# A helical minibinder against a Streptomyces DUF6262 protein

The target was a DUF6262 family protein from Streptomyces, possibly a single domain of it.

Target sequence: MTDDARAKRTQTLAAAAKAKSQAKTDAAEKAIRTLVKRSEPITFQAVQREAGVSHAFLYNHPDLRGRIERLRAQARLAPAPASPADEQSTLVLALTGQITRLKKRHREEVQALRDALEQAHGENLDLRRELARRGGDTHRHKPESSDPADALPSRIRRHHWAAFGWPR

The binder was an 80-residue, three-helix miniprotein.

Starting design: SSEAAEILAQIDARIQELAELAEDPKLSEDIKKVYEKNDDQAVDAVTAIRKEPGNEEYIEKGKSILKNQQAVIELIKANQ

Folding the sequences together gives this model.
Amino acid sequence: MTDDARAKRTQTLAAAAKAKSQAKTDAAEKAIRTLVKRSEPITFQAVQREAGVSHAFLYNHPDLRGRIERLRAQARLAPAPASPADEQSTLVLALTGQITRLKKRHREEVQALRDALEQAHGENLDLRRELARRGGDTHRHKPESSDPADALPSRIRRHHWAAFGWPR
Amino acid sequence: SSEAAEILAQIDARIQELAELAEDPKLSEDIKKVYEKNDDQAVDAVTAIRKEPGNEEYIEKGKSILKNQQAVIELIKANQ
């Protein structure tokens, strides 16, 4: 490959990249004009959606970023941006989302544990029935002098979950 | 001032980090709404501090924005 062919290919790639960047800039400018004409709020999110460009493209483009920032400031006739109450509201929304996901995970985990317990209880009953059948063939009466250590733990049932005080 | 410039640089960096995190198509709608609200507030804080870099009230609000940005970063990462 010659140095001339390499240089020409590099120039072709640079021209294509510039044209793509200019097309994104034109789309963003059209999107801003469209949003202003519709009297819609000017945000990076709205311009991104309207123009089909990334947030990074808009935020790293000094002219587009500055224009969006100026239009937002002009549209806001209210108090200073980002009051402490607004900042606390963002944090509350973030924590609410986290709580919602944690509650969902907790409900799923509790249900899986309940299902596993019911399965284990059924298996325990099946095993006890099998032991009774085998004991019936060579039956030895349950020793009445057995100490309490032979007593099995109480079986756990669905109503026992309620006794633990967990919400359903 | 030097404090204003530092806060602006930190907010800008977190705006860019959050924008990348928010491109995850698996984000829930609730988390996307939190991100979008936070982005709007962060941009407005940058605009206000740049306009009046000596305004101590705006600098304090910028510090609150940094804390909120970090909370949203952690929320998104925890739900990936």

The site was mostly helical. On the target, F44, Q45, H55 and Y59 lay near four arginines, R49, R65, R72 and R76, and a proline-rich loop led into a further helix. All structures and binding outcomes here were computed, and none was measured.

## Helix 2 and the target's arginines

The first candidate was D39Y/D44W/N68Y/L75M, and its predicted affinity fell steeply from that of the start. Binder D39 had hydrogen-bonded to target Q45 and H55, and binder D44 had formed salt bridges with R72 and R76. Binder N68 and L75 had met target E87 and A94. No reliable pose emerged. Replacing polar partners with large rings may have been costly, but the blame could not be divided.

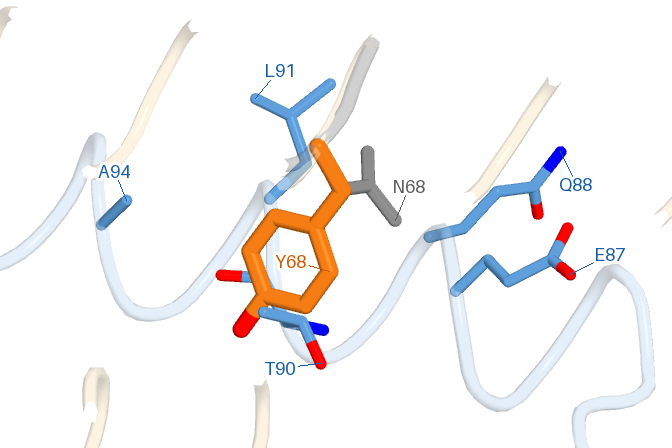
N68Y laid onto the earlier pose near target E87, Q88, T90, L91 and A94, with the old side chain gray, the new orange and the target blue. The close-ups each come from a single predicted structure, whose polar contacts are dashed; the discussion ignores those that don't recur across predictions.

As for V43T, predicted binding improved, and this became the best design so far. Binder residue 43 rested against target F44 both before and after. Threonine keeps valine's branched shape and adds a hydroxyl, which may suit the polar surroundings, though the contacts did not explain the gain.

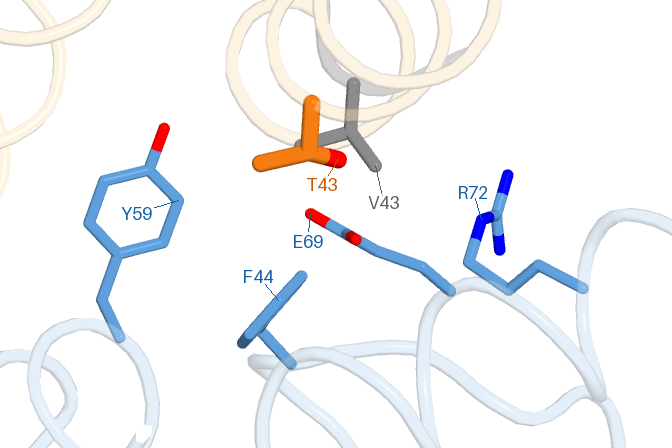
V43T with target F44, Y59, E69 and R72.

When D40F was added, the binder was expected to bind far worse. Binder D40 had leaned on target T43, whereas the phenylalanine lay against R72 and R76. Binder T43 and T47 gained contacts, but the D12 salt bridge to target R65, the D44 salt bridge to R72 and the Y35 hydrogen bond to Q45 vanished. The bulky ring probably disturbed this polar network.

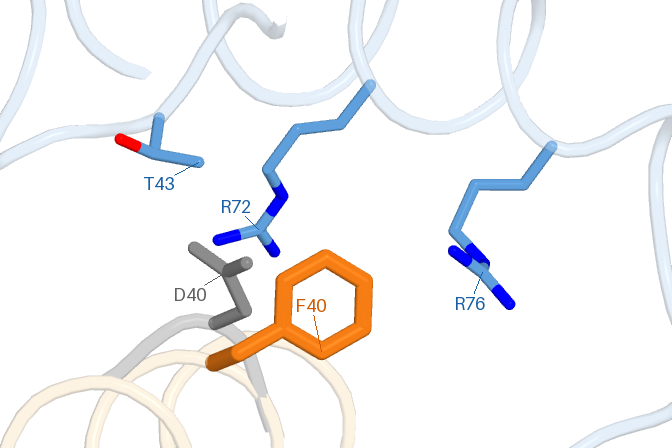
D40F with target T43, R72 and R76.

The change V34M/D39E/Q41T/V46Y left the modelled hold much looser, with no dependable pose. Of these binder positions, only 39 had made firm contacts. Glutamate keeps the charge but reaches further, so it may have fitted target Q45 and H55 poorly, although the other edits could also have been responsible.

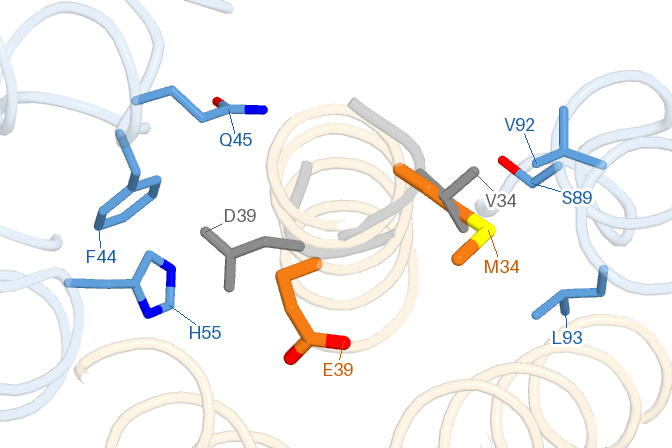
D39E and V34M with target F44, Q45, H55, S89, V92 and L93.

## The end of helix 3

With K61N/N79L, predicted affinity fell. Neither binder position had held a steady contact. Now N61 brushed the target loop from A80 to A82, and L79 lay against target I99. The pose shifted, adding contacts with target Y59, S89 and V92, but binder D39 stopped packing against H55. That loss may have outweighed the additions.

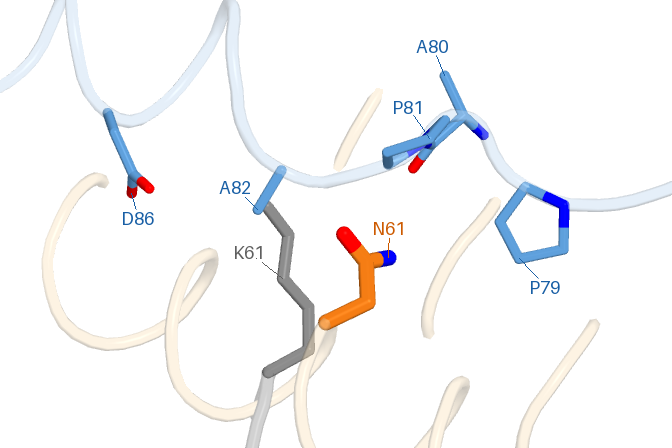
K61N with target P79, A80, P81, A82 and D86.

## Helices 1 and 2 around target Y59 and H55

For D12F/Q41H, computed binding suffered badly. Binder D12 had packed against target Y59, hydrogen-bonded to it and paired with R65, while binder Q41 had only grazed D86. No trustworthy pose remained. Phenylalanine can supply neither of aspartate's polar interactions, making D12F the likelier cause.

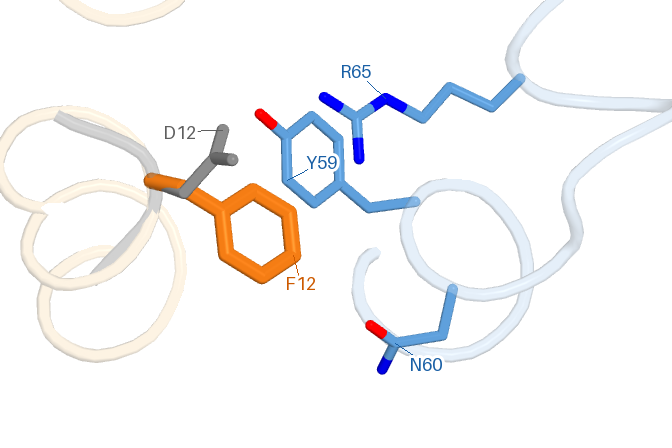
D12F laid onto the earlier pose near target Y59, N60 and R65.

Given A19L/Y35K/Q41D/D44E, the binder was predicted to bind much worse. Binder A19 had sat against target H55, Y35 had bonded to Q45, and D44 had bridged R72 and R76. The complex could not be placed confidently. Keeping the charge at binder position 44 did not preserve it, but crowding by leucine or loss of the tyrosine could have been enough.

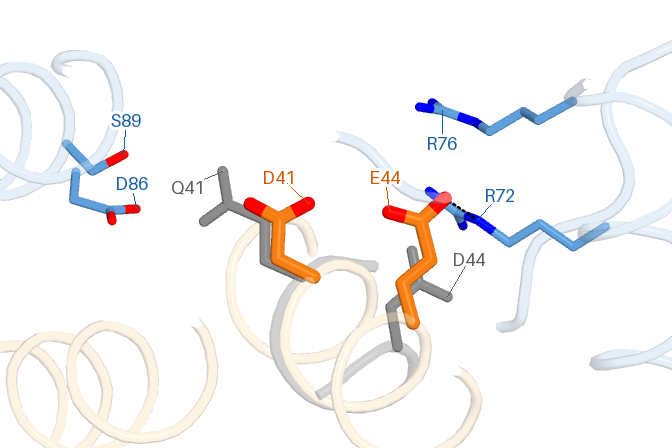
D44E and Q41D with target R72, R76, D86 and S89.

The next change, E36Y/D44S/N68D/L75I, greatly loosened the predicted hold and gave no settled pose. Binder N68 and L75 had no steady partners in the best design so far. Binder E36 and D44, however, had paired with target R49, R72 and R76, so removing both acids was the more plausible cause.

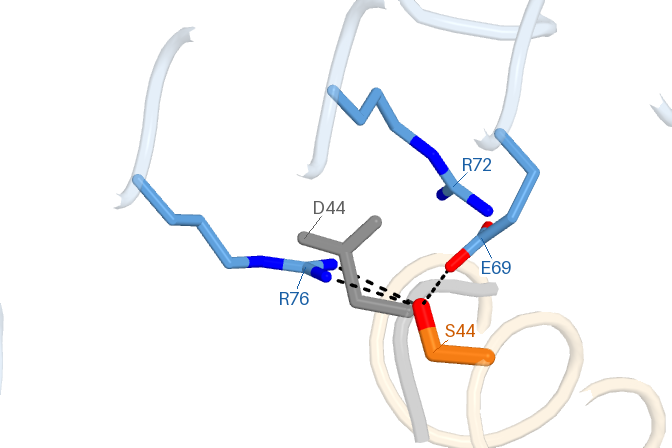
D44S with target E69, R72 and R76.

With D12F/I15V, modelled affinity dropped sharply. Both binder residues had pressed against target Y59, and the candidate had no convincing pose. Losing a hydrogen bond and a salt bridge while shortening the neighbouring hydrophobic side chain probably left that tyrosine poorly held.

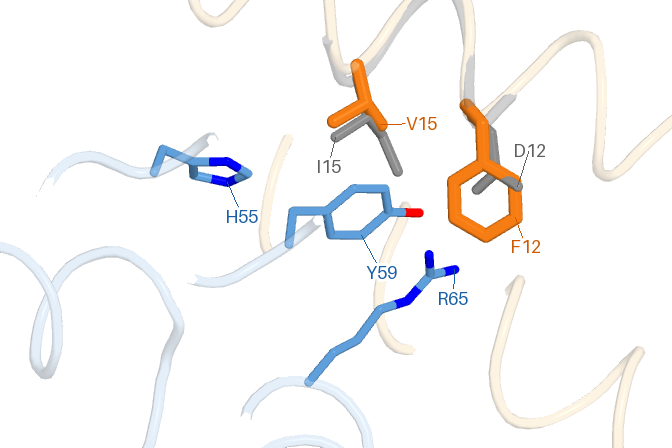
D12F and I15V laid onto the earlier pose near target H55, Y59 and R65.

In the case of D12E/D39E/T47M/K51E, predicted binding suffered heavily, again without a reliable pose. Binder T47 had scarcely reached target E69, and K51 had no steady partner. Both aspartates kept their charge but grew longer, hinting that their hydrogen bonds to target Y59, Q45 and H55 depended on reach.

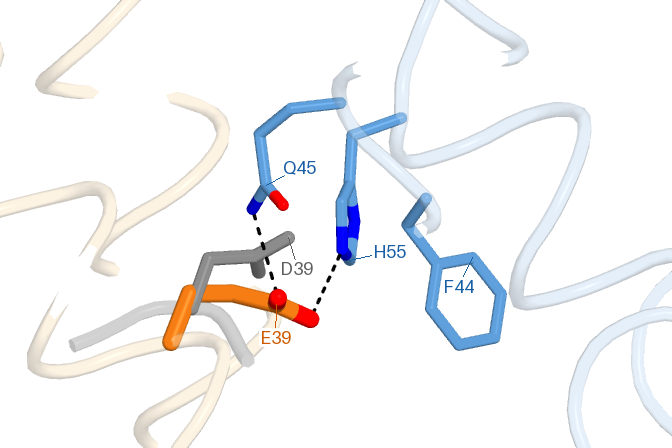
D39E with target F44, Q45 and H55.

Once D12Q/E36S was made, the binder was expected to bind far worse. Neutral side chains could not recreate the salt bridges from binder D12 to target R65 and from binder E36 to R49. No credible pose was found, and either edit might have been at fault.

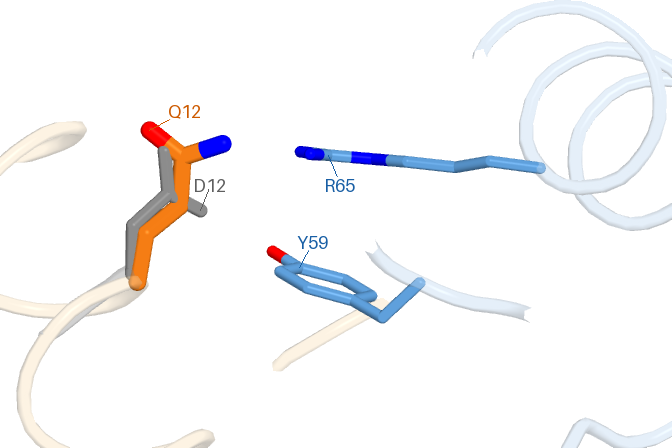
D12Q laid onto the earlier pose near target Y59 and R65.

The single change D39S made the computed hold far looser, leaving no dependable pose. Serine is shorter than aspartate and uncharged, and probably could not engage both target Q45 and H55. Together with the tyrosine and glutamate candidates, this suggested that binder position 39 needed both aspartate's length and its carboxylate.

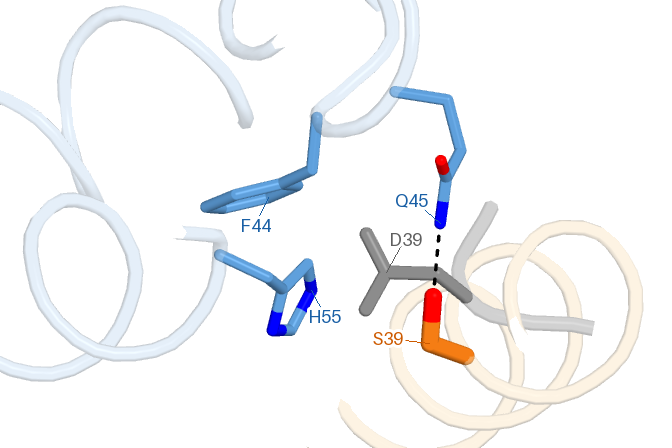
D39S with target F44, Q45 and H55.

## The flanks of the interface

With A45I/T47A, predicted affinity rose, and both edits were carried forward. Binder residue 45 had no steady target contact before or after. Binder A47 nestled against target E69, which threonine had only skimmed, and binder T43 gained packing against Y59. The smaller, helix-favoring alanine may have allowed a closer approach, though neither edit was tried alone.

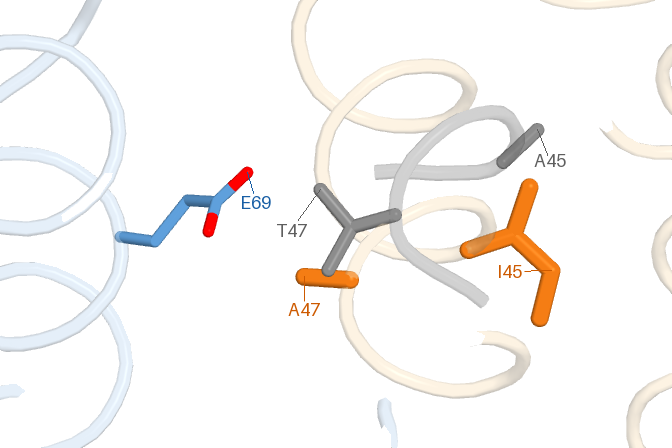
T47A and A45I with target E69.

As for Q16N/D40N, modelled binding improved, giving a new best design so far. Binder N16 lightly touched target A56 and Y59 as well as N60. Binder N40 kept its contact with target T43 and added R72. Binder D39 gained packing against Q45, while Y35 lost its hydrogen bond there. Unlike phenylalanine, asparagine is about aspartate's size, which may have let it meet R72 without breaking nearby salt bridges.

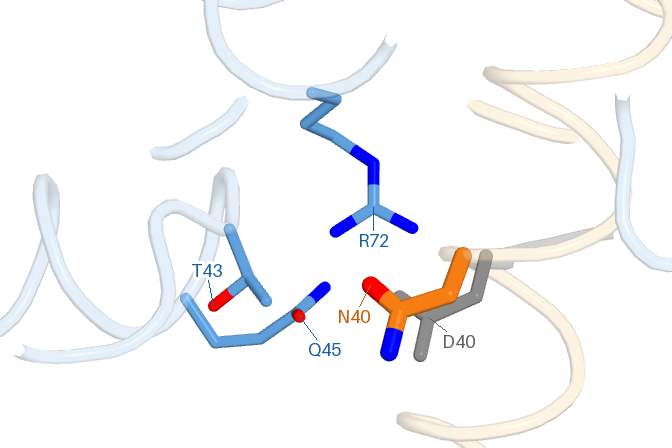
D40N with target T43, Q45 and R72.

When V46A/S64L/A71L/N79S was made, the binder was predicted to bind better, and all four edits were kept. Binder positions 64, 71 and 79 had lacked steady contacts. Now L64 lay against target P84, L71 against S89, V92 and L93, and S79 lightly against I99 and K103. Binder A46 still grazed Y59. The pose shifted, and binder N16 and Q41 gained hydrogen bonds to target N60 and Q88, while D12 lost its salt bridge to R65. The leucines plausibly helped by covering hydrophobic surface, though their share was not isolated.

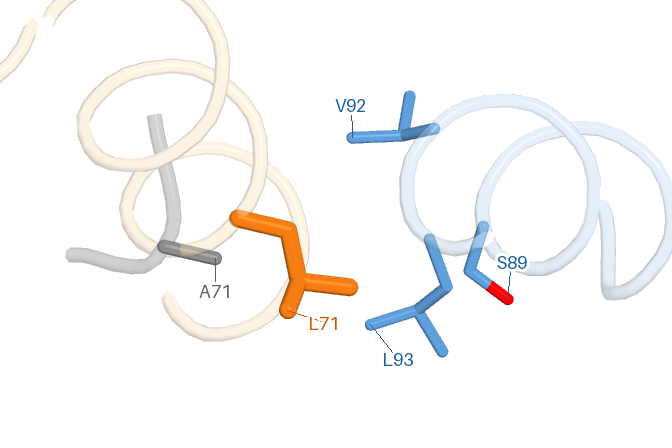
A71L with target S89, V92 and L93.

## What this target wants

That last candidate was the best overall, with a confidently modelled interface and predicted binding far better than the start. It carried Q16N/D40N/V43T/A45I/V46A/T47A/S64L/A71L/N79S.

Final design: SSEAAEILAQIDARINELAELAEDPKLSEDIKKVYEKNDNQATDIAAAIRKEPGNEEYIEKGKLILKNQQLVIELIKASQ

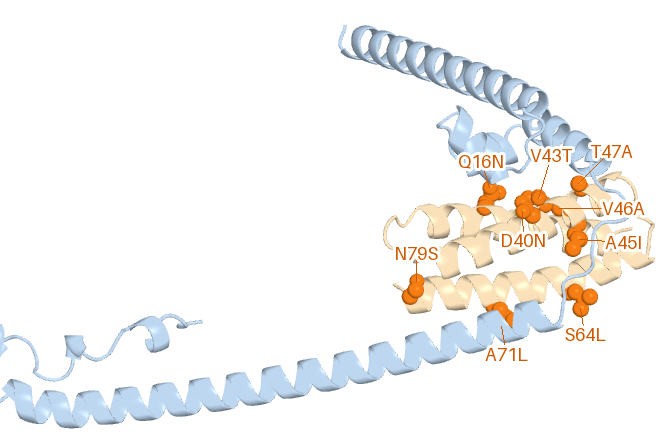
The final complex, with the target pale blue, the binder pale orange and side chains that differ from the start as orange spheres.

The predictions favored a closely fitted polar centre. Binder D39, facing target Q45 and H55, had the clearest support. They also favored keeping binder D12 and I15 against target Y59, E36 against R49, and D44 against R72 and R76, although these were only edited in combination.

Around that centre, they favored compact binder side chains: threonine at 43 against target F44 and Y59, asparagine at 16 and 40, and alanine at 47. Hydrophobic binder residues suited the other flank, with I45 and L64 on the target's proline-rich loop and L71, V72 and L75 around target V92.

The predictions argued against a bulky ring at binder position 40 and against lengthening or neutralizing the acids at 12, 36, 39 and 44. New contacts did not pay when that polar centre was disturbed.